Biochemist: The target's N-terminal methionine touches both chains of this antibody Fv. The target is a CGCGG family rSAM-modified RiPP protein from Bacillales, and numbering runs sequentially along each chain.

Target: MHQDWSVDLEHNEYEYDKNLIIVDGIKAVEETAPGYYVNLVTASNFGNPDEYLTPLLIERFGKTIETKFIDQCGCGGYVLRVWKLK

Starting Fv: VH: EVQLLESGGGLVQPGGSLRLSCAASGFTDDDYVDSWVRQAPGKGLEWVSSIIDGFDYTYYADSVKGRFTISRDNSKNTLYLQMNSLRAEDTAVYYCARWIRYDRETDESEEVWGQGTTVTVSS VL: QAVLTQPASLSASPGASASLTCTLRSGIFIHAQDVYWYQQKPGSPPQYLLRYFSDSDKQQGSGVPSRFSGSKDASANAGILLISGLQSEDEADYYCMIVARQSEVFGGGTKLTVL

Here is the predicted structure of the unmutated complex.
């Protein structure tokens, strides 16, 4: 199941650097194979990624992706699922 | 009925080469991930390599990078593992496996495994 | 240091429940991982059982009985496979797996004995 995966953008340096979340989130989407998804698990202190990350992903990838906010996990992090369509 | 069948295992000396094949039949979906997973005698499962969509989406365990090459010939419905510079620790049963997602919304998925082919690396 | 740790063996009685753990090493967090579970009987290839990410995001393998289920224990940094109503055919080796960046990682496996 290497095709669907998750990346931890919540802990360590990500707690202090929203730009690093964005940069590494974009990189994770680039590394995701067409037809599959990546869960971007983001630090809770920057709020819902739909407010700051999703717009940037749509700007960068356009119609090649589809995004869905899944939930806030029990640990407090936010889960944004990004499907790579092509 | 879907089926995966491995072949090409055998006894080989250290430093030698071997090519494993995995013949696929009965599949109608072409949105899948093919993998090689090995199991040394009396040991657990170890992922070796995966291929999604040609050579641009190939992945390897660190233990085999530079020595093994995964490939697929869609005209023959066959997955390959070219194994070079073989070592004693490569001795295992090698399985091929195919992951298929039938429905993205419901995540209806299935994984099919072959019966395995045995590779023994011994002098 | 192993990425995933499973106890080597576990025993449970028919009709009882077995809770199989799969612990991530420090620095990798279970809440951020899809956890895949596999069953392997002697002389046979592994069989996919289920995937668990959260109660709202999980998938049961085709034909896998509902008495098999996944969960997580965040305080233990572990995925859990629960097998309820144990039957003699549940005696097998069980593996967890996660998908890390560009790799798949299996746990060492747990031998479940039903006695």
């Amino acid at each position: 199941m290497h095709q669907d995966w998750s990346v931890d953008l919540e802990h360590n340096e990500y707690e202090y650097d929203k730009n690093l979340i964005i940069v590494d989130g974009i990189k994770a989407v680039e590394e995701t194979a067409p037809g599959y998804y990546v869960n971007l698990v983001t630090a809770s202190n920057f709020g819902n990624p739909d407010e700051y990350l999703t717009p940037l992903l749509i700007e960068r990838f356009g119609k090649t992706i589809e995004t869905k906010f899944i939930d806030q996990c029990g640990c407090g992090g936010y889960v944004l699922r990004v499907w790579k369509l092509k | 009925e879907v089926q995966l069948l491995e072949s090409g295992g055998g006894l080989v000396q250290p430093g030698g080469s071997l090519r494993l094949s995995c013949a696929a039949s009965g599949f109608t979906d072409d949105d899948y991930v093919d993998s090689w997973v090995r199991q040394a005698p009396g040991k657990g499962l170890e992922w070796v390599s995966s291929i999604i969509d040609g050579f641009d989406y190939t992945y390897y365990a660190d233990s085999v990078k530079g020595r093994f090459t995964i490939s697929r010939d869609n005209s023959k419905n066959t997955l390959y593992l070219q194994m070079n510079s073989l070592r004693a620790e490569d001795t295992a049963v090698y399985y091929c496996a195919r992951w298929i997602r039938y429905d993205r919304e419901t995540d209806e998925s299935e994984e099919v495994w072959g019966q395995g082919t045995t590779v023994t690396v011994s002098s | 240091q192993a990425v995933l740790t499973q106890p080597a063996s576990l025993s449970a009685s028919p009709g009882a429940s077995a809770s199989l753990t799969c612990t991530l090493r420090s620095g990798i967090f279970i809440h951020a991982q899809d956890v895949y579970w596999y069953q392997q009987k002697p002389g046979s290839p592994p069989q996919y059982l289920l995937r668990y990410f959260s109660d709202s995001d999980k998938q049961q393998g085709s034909g896998v009985p509902s008495r098999f289920s996944g969960s997580k224990d965040a305080s233990a940094n572990a995925g859990i496979l629960l097998i309820s109503g144990l039957q003699s055919e549940d005696e097998a080796d069980y593996y967890c797996m996660i998908v890390a960046r560009q790799s798949e990682v299996f746990g060492g496996g747990t031998k479940l004995t039903v006695l």

Structural biologist: That methionine, target Met1, meets CDR-H3 and CDR-L3, while CDR-L1 and CDR-L2 lie against the target's strands. Every structure and binding effect here is computed, not measured. Each variant is made from, and compared with, the best design so far, the template.

Biochemist: Is the binder improved by VL Arg51 to Ile?

Structural biologist: It appears not; predicted binding worsens. This framework arginine sits near target Arg81, and isoleucine removes that pairing of like charges but finds no stable contact. VL Glu104 gains a hydrogen bond to target His2. The contacts don't explain the loss.

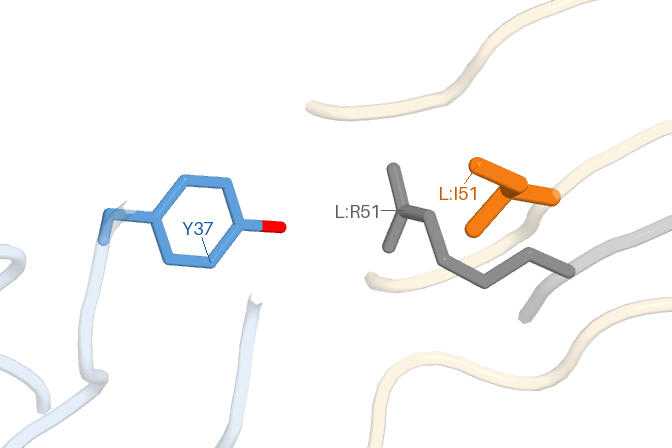
VL Arg51 to Ile, with the old side chain gray, the new one orange and target Tyr37 blue. Dashes in these pictures mark polar contacts in a single prediction; some don't hold up in repeat predictions, and the text doesn't count them.

Biochemist: Is the effect of VH Arg101 to Thr on affinity positive, negative, or null?

Structural biologist: About null, as predicted. This CDR-H3 arginine forms a salt bridge with target Asp4 and rests on Trp83, whereas threonine only grazes Gln3. New salt bridges, from VH Arg104 to target Asp4 and VH Asp31 to target Lys86, may compensate.

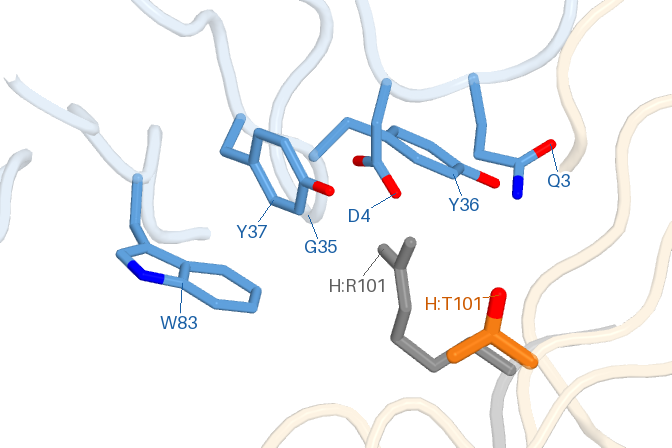
VH Arg101 to Thr, with target Gln3, Asp4 and Trp83.

Biochemist: Does VL Ala32 to Arg improve complementarity with the target?

Structural biologist: No, computed binding is far worse. This CDR-L1 alanine touches target Val41 and makes a backbone hydrogen bond to Ser6. The arginine variant can't be placed reliably, so crowding by its long, charged side chain is only a guess.

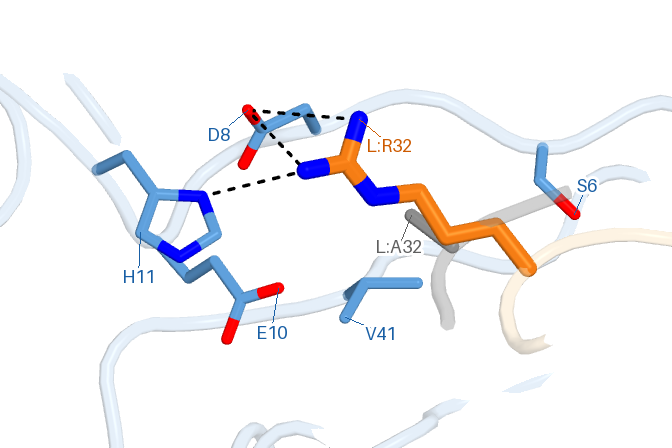
VL Ala32 to Arg, with target Ser6, Asp8 and Val41.

Biochemist: Does VH Arg104 to Trp make a better binder?

Structural biologist: Apparently not; the prediction hardly moves. This CDR-H3 position loses its salt bridge to target Glu66, keeps Trp83 and adds Leu85, while VH Asp31 pairs with target Lys86. The gains plausibly balance the loss.

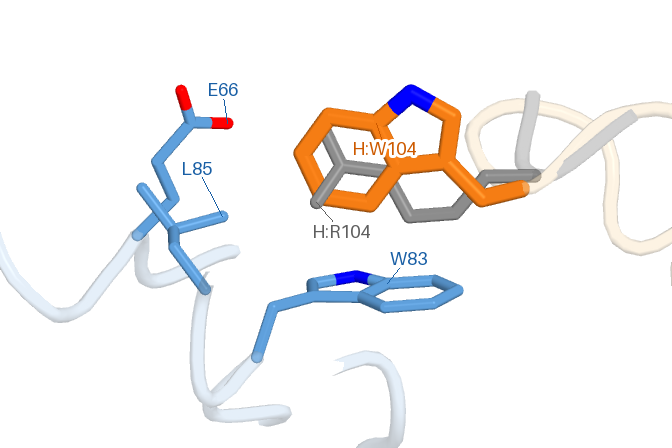
VH Arg104 to Trp, with target Glu66, Trp83 and Leu85.

Biochemist: Which way does VL Ala32 to Phe move affinity?

Structural biologist: Down, in the model. The backbone bond to target Ser6 and the Val41 contact survive, and the ring also reaches Asp8, Glu10 and His11. Pressing a bulky aromatic against acidic side chains may cost more than the added contact returns.

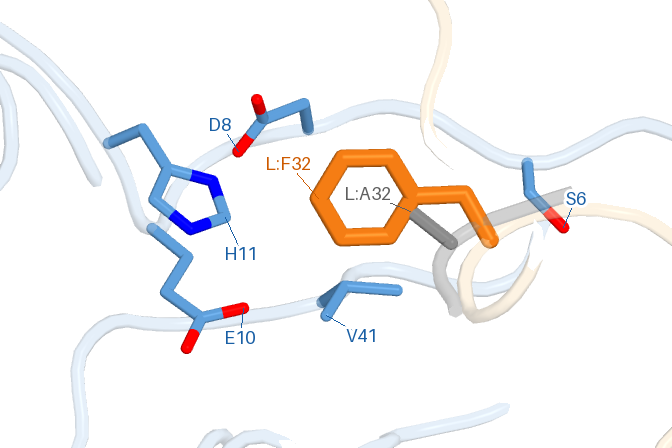
VL Ala32 to Phe, with target Asp8, Glu10, His11 and Val41.

Biochemist: Does VL Ala32 to Ile improve the fit?

Structural biologist: Yes, predicted binding improves, and this becomes the template. Isoleucine keeps the backbone bond and nestles against target Ser6 and Asp8 as well as Val41. I infer a space that alanine underfills, but that accommodates phenylalanine and arginine poorly.

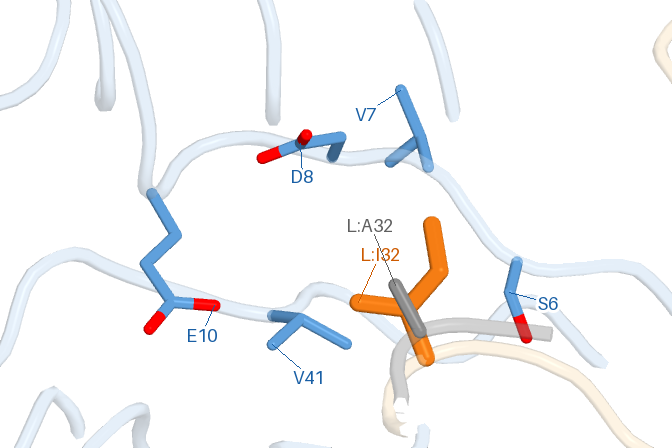
VL Ala32 to Ile, with target Ser6, Asp8 and Val41.

Biochemist: Is that template improved by VL Phe53 to Arg?

Structural biologist: It appears so in the prediction, and the mutation is carried forward. Both residues lie against target Val79 from CDR-L2, and VL Ser54 gains a hydrogen bond to target Asp71. In models of the new template, the arginine also forms a salt bridge with Asp71, which may outweigh its closeness to target Arg81.

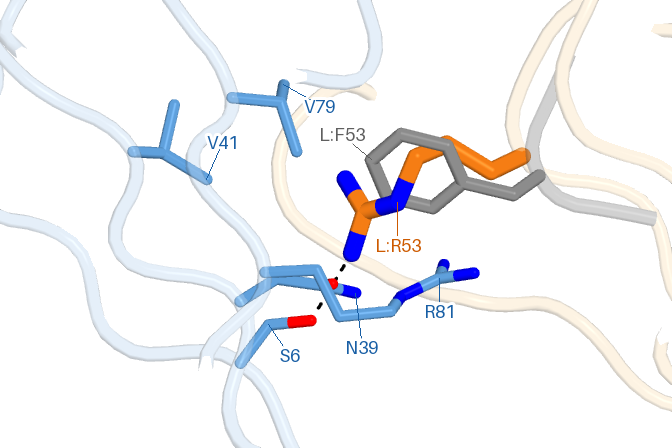
VL Phe53 to Arg, with target Val79 and Arg81.

Biochemist: Is VL Arg101 to Val positive, negative, or null for affinity?

Structural biologist: Negative, by computation. Valine preserves this CDR-L3 position's contact with target Trp5 but can't form the salt bridge to Glu31 on the helix. VH Arg101 also loses a hydrogen bond to the backbone of target Gly35. The charge pair probably matters, so arginine stays.

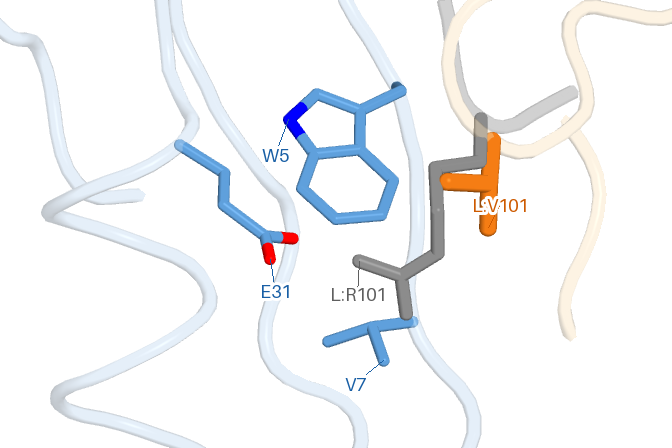
VL Arg101 to Val, with target Trp5 and Glu31.

Biochemist: Does VL Glu104 to Ser make the surfaces more complementary?

Structural biologist: Yes, modelled binding improves, and serine joins the template. The CDR-L3 glutamate touches target Met1 and His2 and hydrogen-bonds to the His2 backbone. Serine keeps only Met1, but VH Val37 and Trp47 now reach that methionine, and VH Val33 regains target Gln3. A smaller neighbor may let Met1 settle deeper between the domains.

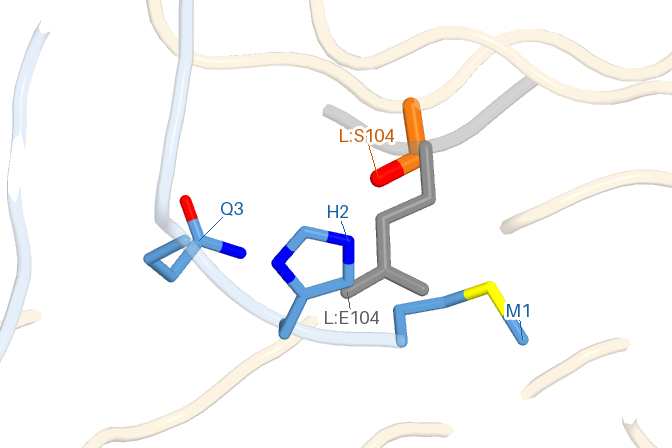
VL Glu104 to Ser, with target Met1, His2 and Gln3.

Biochemist: Is the binder better with VH Asp31 to Ile?

Structural biologist: It seems not; expected binding is much the same. This CDR-H1 position trades a salt bridge with target Lys86 for packing against Gly35 and Tyr36, and VL Asp57 loses touch with target Ile70. It looks like an even exchange.

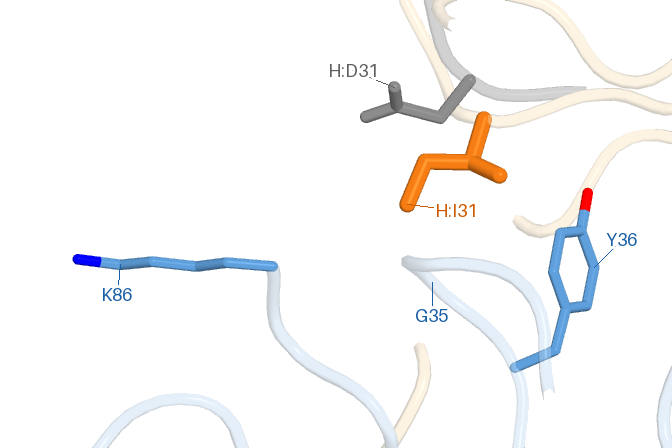
VH Asp31 to Ile, with target Gly35, Tyr36 and Lys86.

Biochemist: What is the effect of VH Ile52 to Thr on affinity?

Structural biologist: Essentially null, in the model. From CDR-H2, isoleucine touches target Gln3 and Tyr36, while the smaller threonine retains only Tyr36. VH Val33 lets go of Gln3 too, suggesting those Gln3 contacts contribute little.

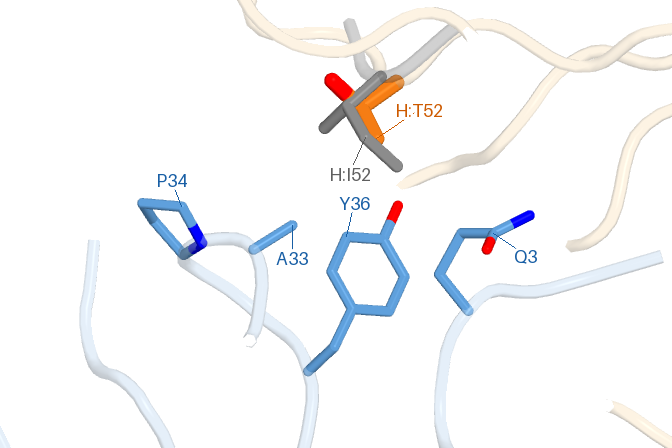
VH Ile52 to Thr, with target Gln3 and Tyr36.

Biochemist: Does VH Ser35 to Ile improve complementarity?

Structural biologist: No, predicted binding is about unchanged. Either residue at this CDR-H1 position touches target Met1, but with isoleucine VH Trp47 no longer does. One hydrophobic contact may simply replace another.

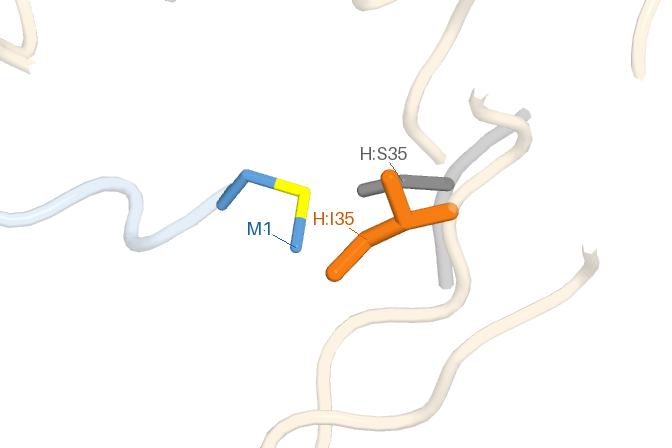
VH Ser35 to Ile, with target Met1.

Biochemist: Is the template improved by VH Arg104 to Ala?

Structural biologist: It appears not; computed binding stays level. Alanine still touches target Trp83, though the Glu66 salt bridge goes, as does the contact between VL Asp57 and target Ile70. Together with the tryptophan variant, this suggests the bridge is dispensable.

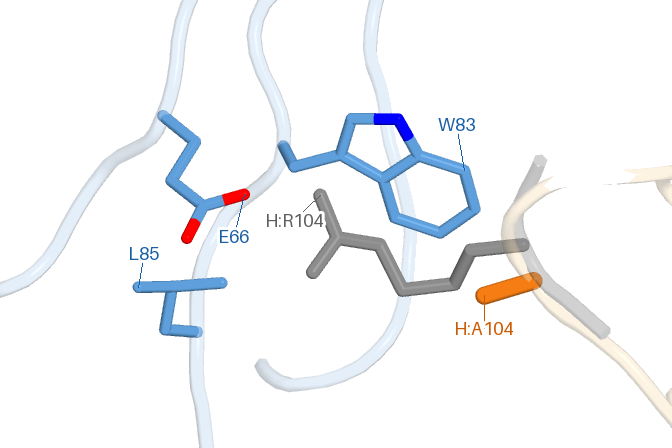
VH Arg104 to Ala, with target Glu66 and Trp83.

Biochemist: Does VH Tyr57 to Phe raise affinity, lower it, or neither?

Structural biologist: Neither, to judge by the prediction. Both rings lie against target Ala33 and Pro34 from CDR-H2, so the hydroxyl seems to add little against this nonpolar stretch of loop.

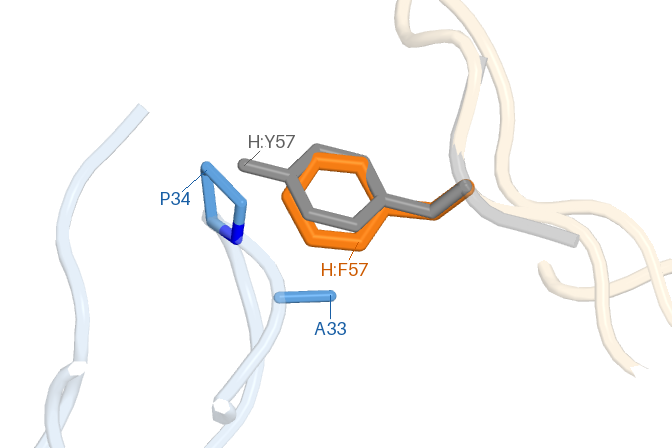
VH Tyr57 to Phe, with target Ala33 and Pro34.

Biochemist: Does VH Val33 to Tyr give a better fit?

Structural biologist: No, modelled binding is similar. Tyrosine keeps this CDR-H1 position's contacts with target Gln3 and Tyr36, reaches Met1 and His2, and hydrogen-bonds to Gln3. VL Tyr38 also bonds to the Met1 backbone. Why these additions bring no benefit isn't clear from the contacts.

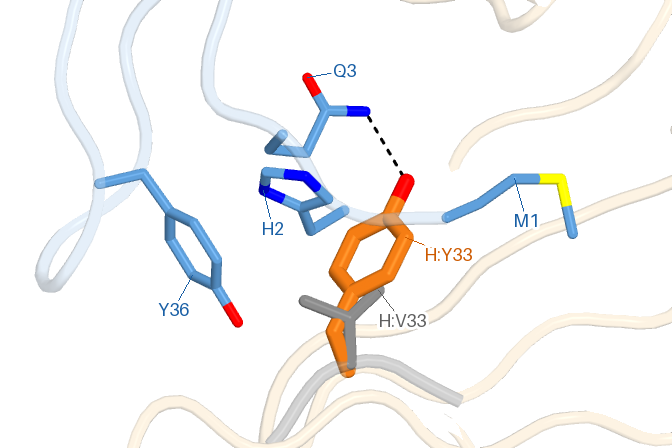
VH Val33 to Tyr, with target Met1, His2, Gln3 and Tyr36.

Biochemist: Does the binder benefit from VL Ser56 to Asn?

Structural biologist: Apparently not; predicted binding barely changes. Asparagine loses serine's hydrogen bond to target Asp71 and finds no lasting partner. Nearby in CDR-L2, VL Arg53 leaves target Asp71 and Val79 to bond with Ser6 and touch Asn39, which may make up the difference.

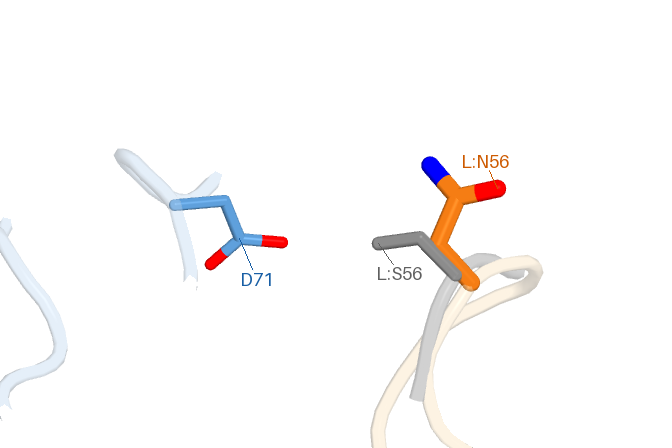
VL Ser56 to Asn, with target Asp71.

Biochemist: Is the effect of VH Tyr32 to Met positive, negative, or null?

Structural biologist: Roughly null for computed affinity, so the template stands. The CDR-H1 tyrosine only brushes target Tyr36, while methionine makes a backbone hydrogen bond to it. VH Glu111 shifts its hydrogen bond from the target's Met1 backbone to His2. These rearrangements seem to have little net worth.

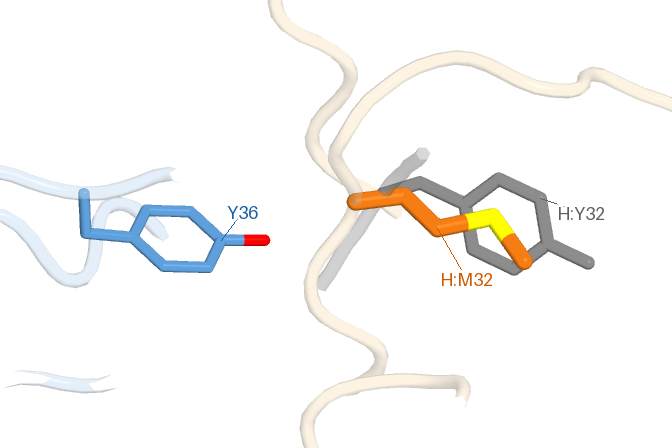
VH Tyr32 to Met, with target Tyr36.

Biochemist: Which design comes out best overall?

Structural biologist: The one combining VL Ala32 to Ile, Phe53 to Arg and Glu104 to Ser, with VH unchanged. Its predicted binding is far better than the starting design's, and its interface is modelled with confidence.

Final Fv: VH: EVQLLESGGGLVQPGGSLRLSCAASGFTDDDYVDSWVRQAPGKGLEWVSSIIDGFDYTYYADSVKGRFTISRDNSKNTLYLQMNSLRAEDTAVYYCARWIRYDRETDESEEVWGQGTTVTVSS VL: QAVLTQPASLSASPGASASLTCTLRSGIFIHIQDVYWYQQKPGSPPQYLLRYRSDSDKQQGSGVPSRFSGSKDASANAGILLISGLQSEDEADYYCMIVARQSSVFGGGTKLTVL

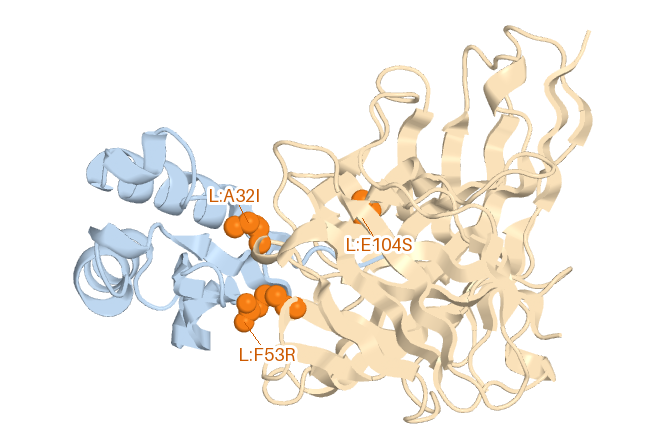
The whole final complex, with the target pale blue, the binder pale orange and the side chains that differ from the start as orange spheres.

Biochemist: So what does this target want from a binder?

Structural biologist: The predictions favor a hydrophobic pocket for target Met1, lined by VH Val37, Trp47 and Trp113 and VL Met97 and Phe106, with a small residue such as serine at VL 104. Against the strands, they favor a medium aliphatic side chain at VL 32, by target Val41, and arginine at VL 53, near target Asp71 and Val79. They also favor keeping VL Arg101, paired with target Glu31, and VL Arg51, whose role is unexplained.

They argue against phenylalanine and especially arginine at VL 32, and against trading VL Arg51 or Arg101 for a branched hydrophobic residue. The VH positions tried tolerate their mutations without predicted gain, even when contacts multiply, so touching more of the target is not enough by itself.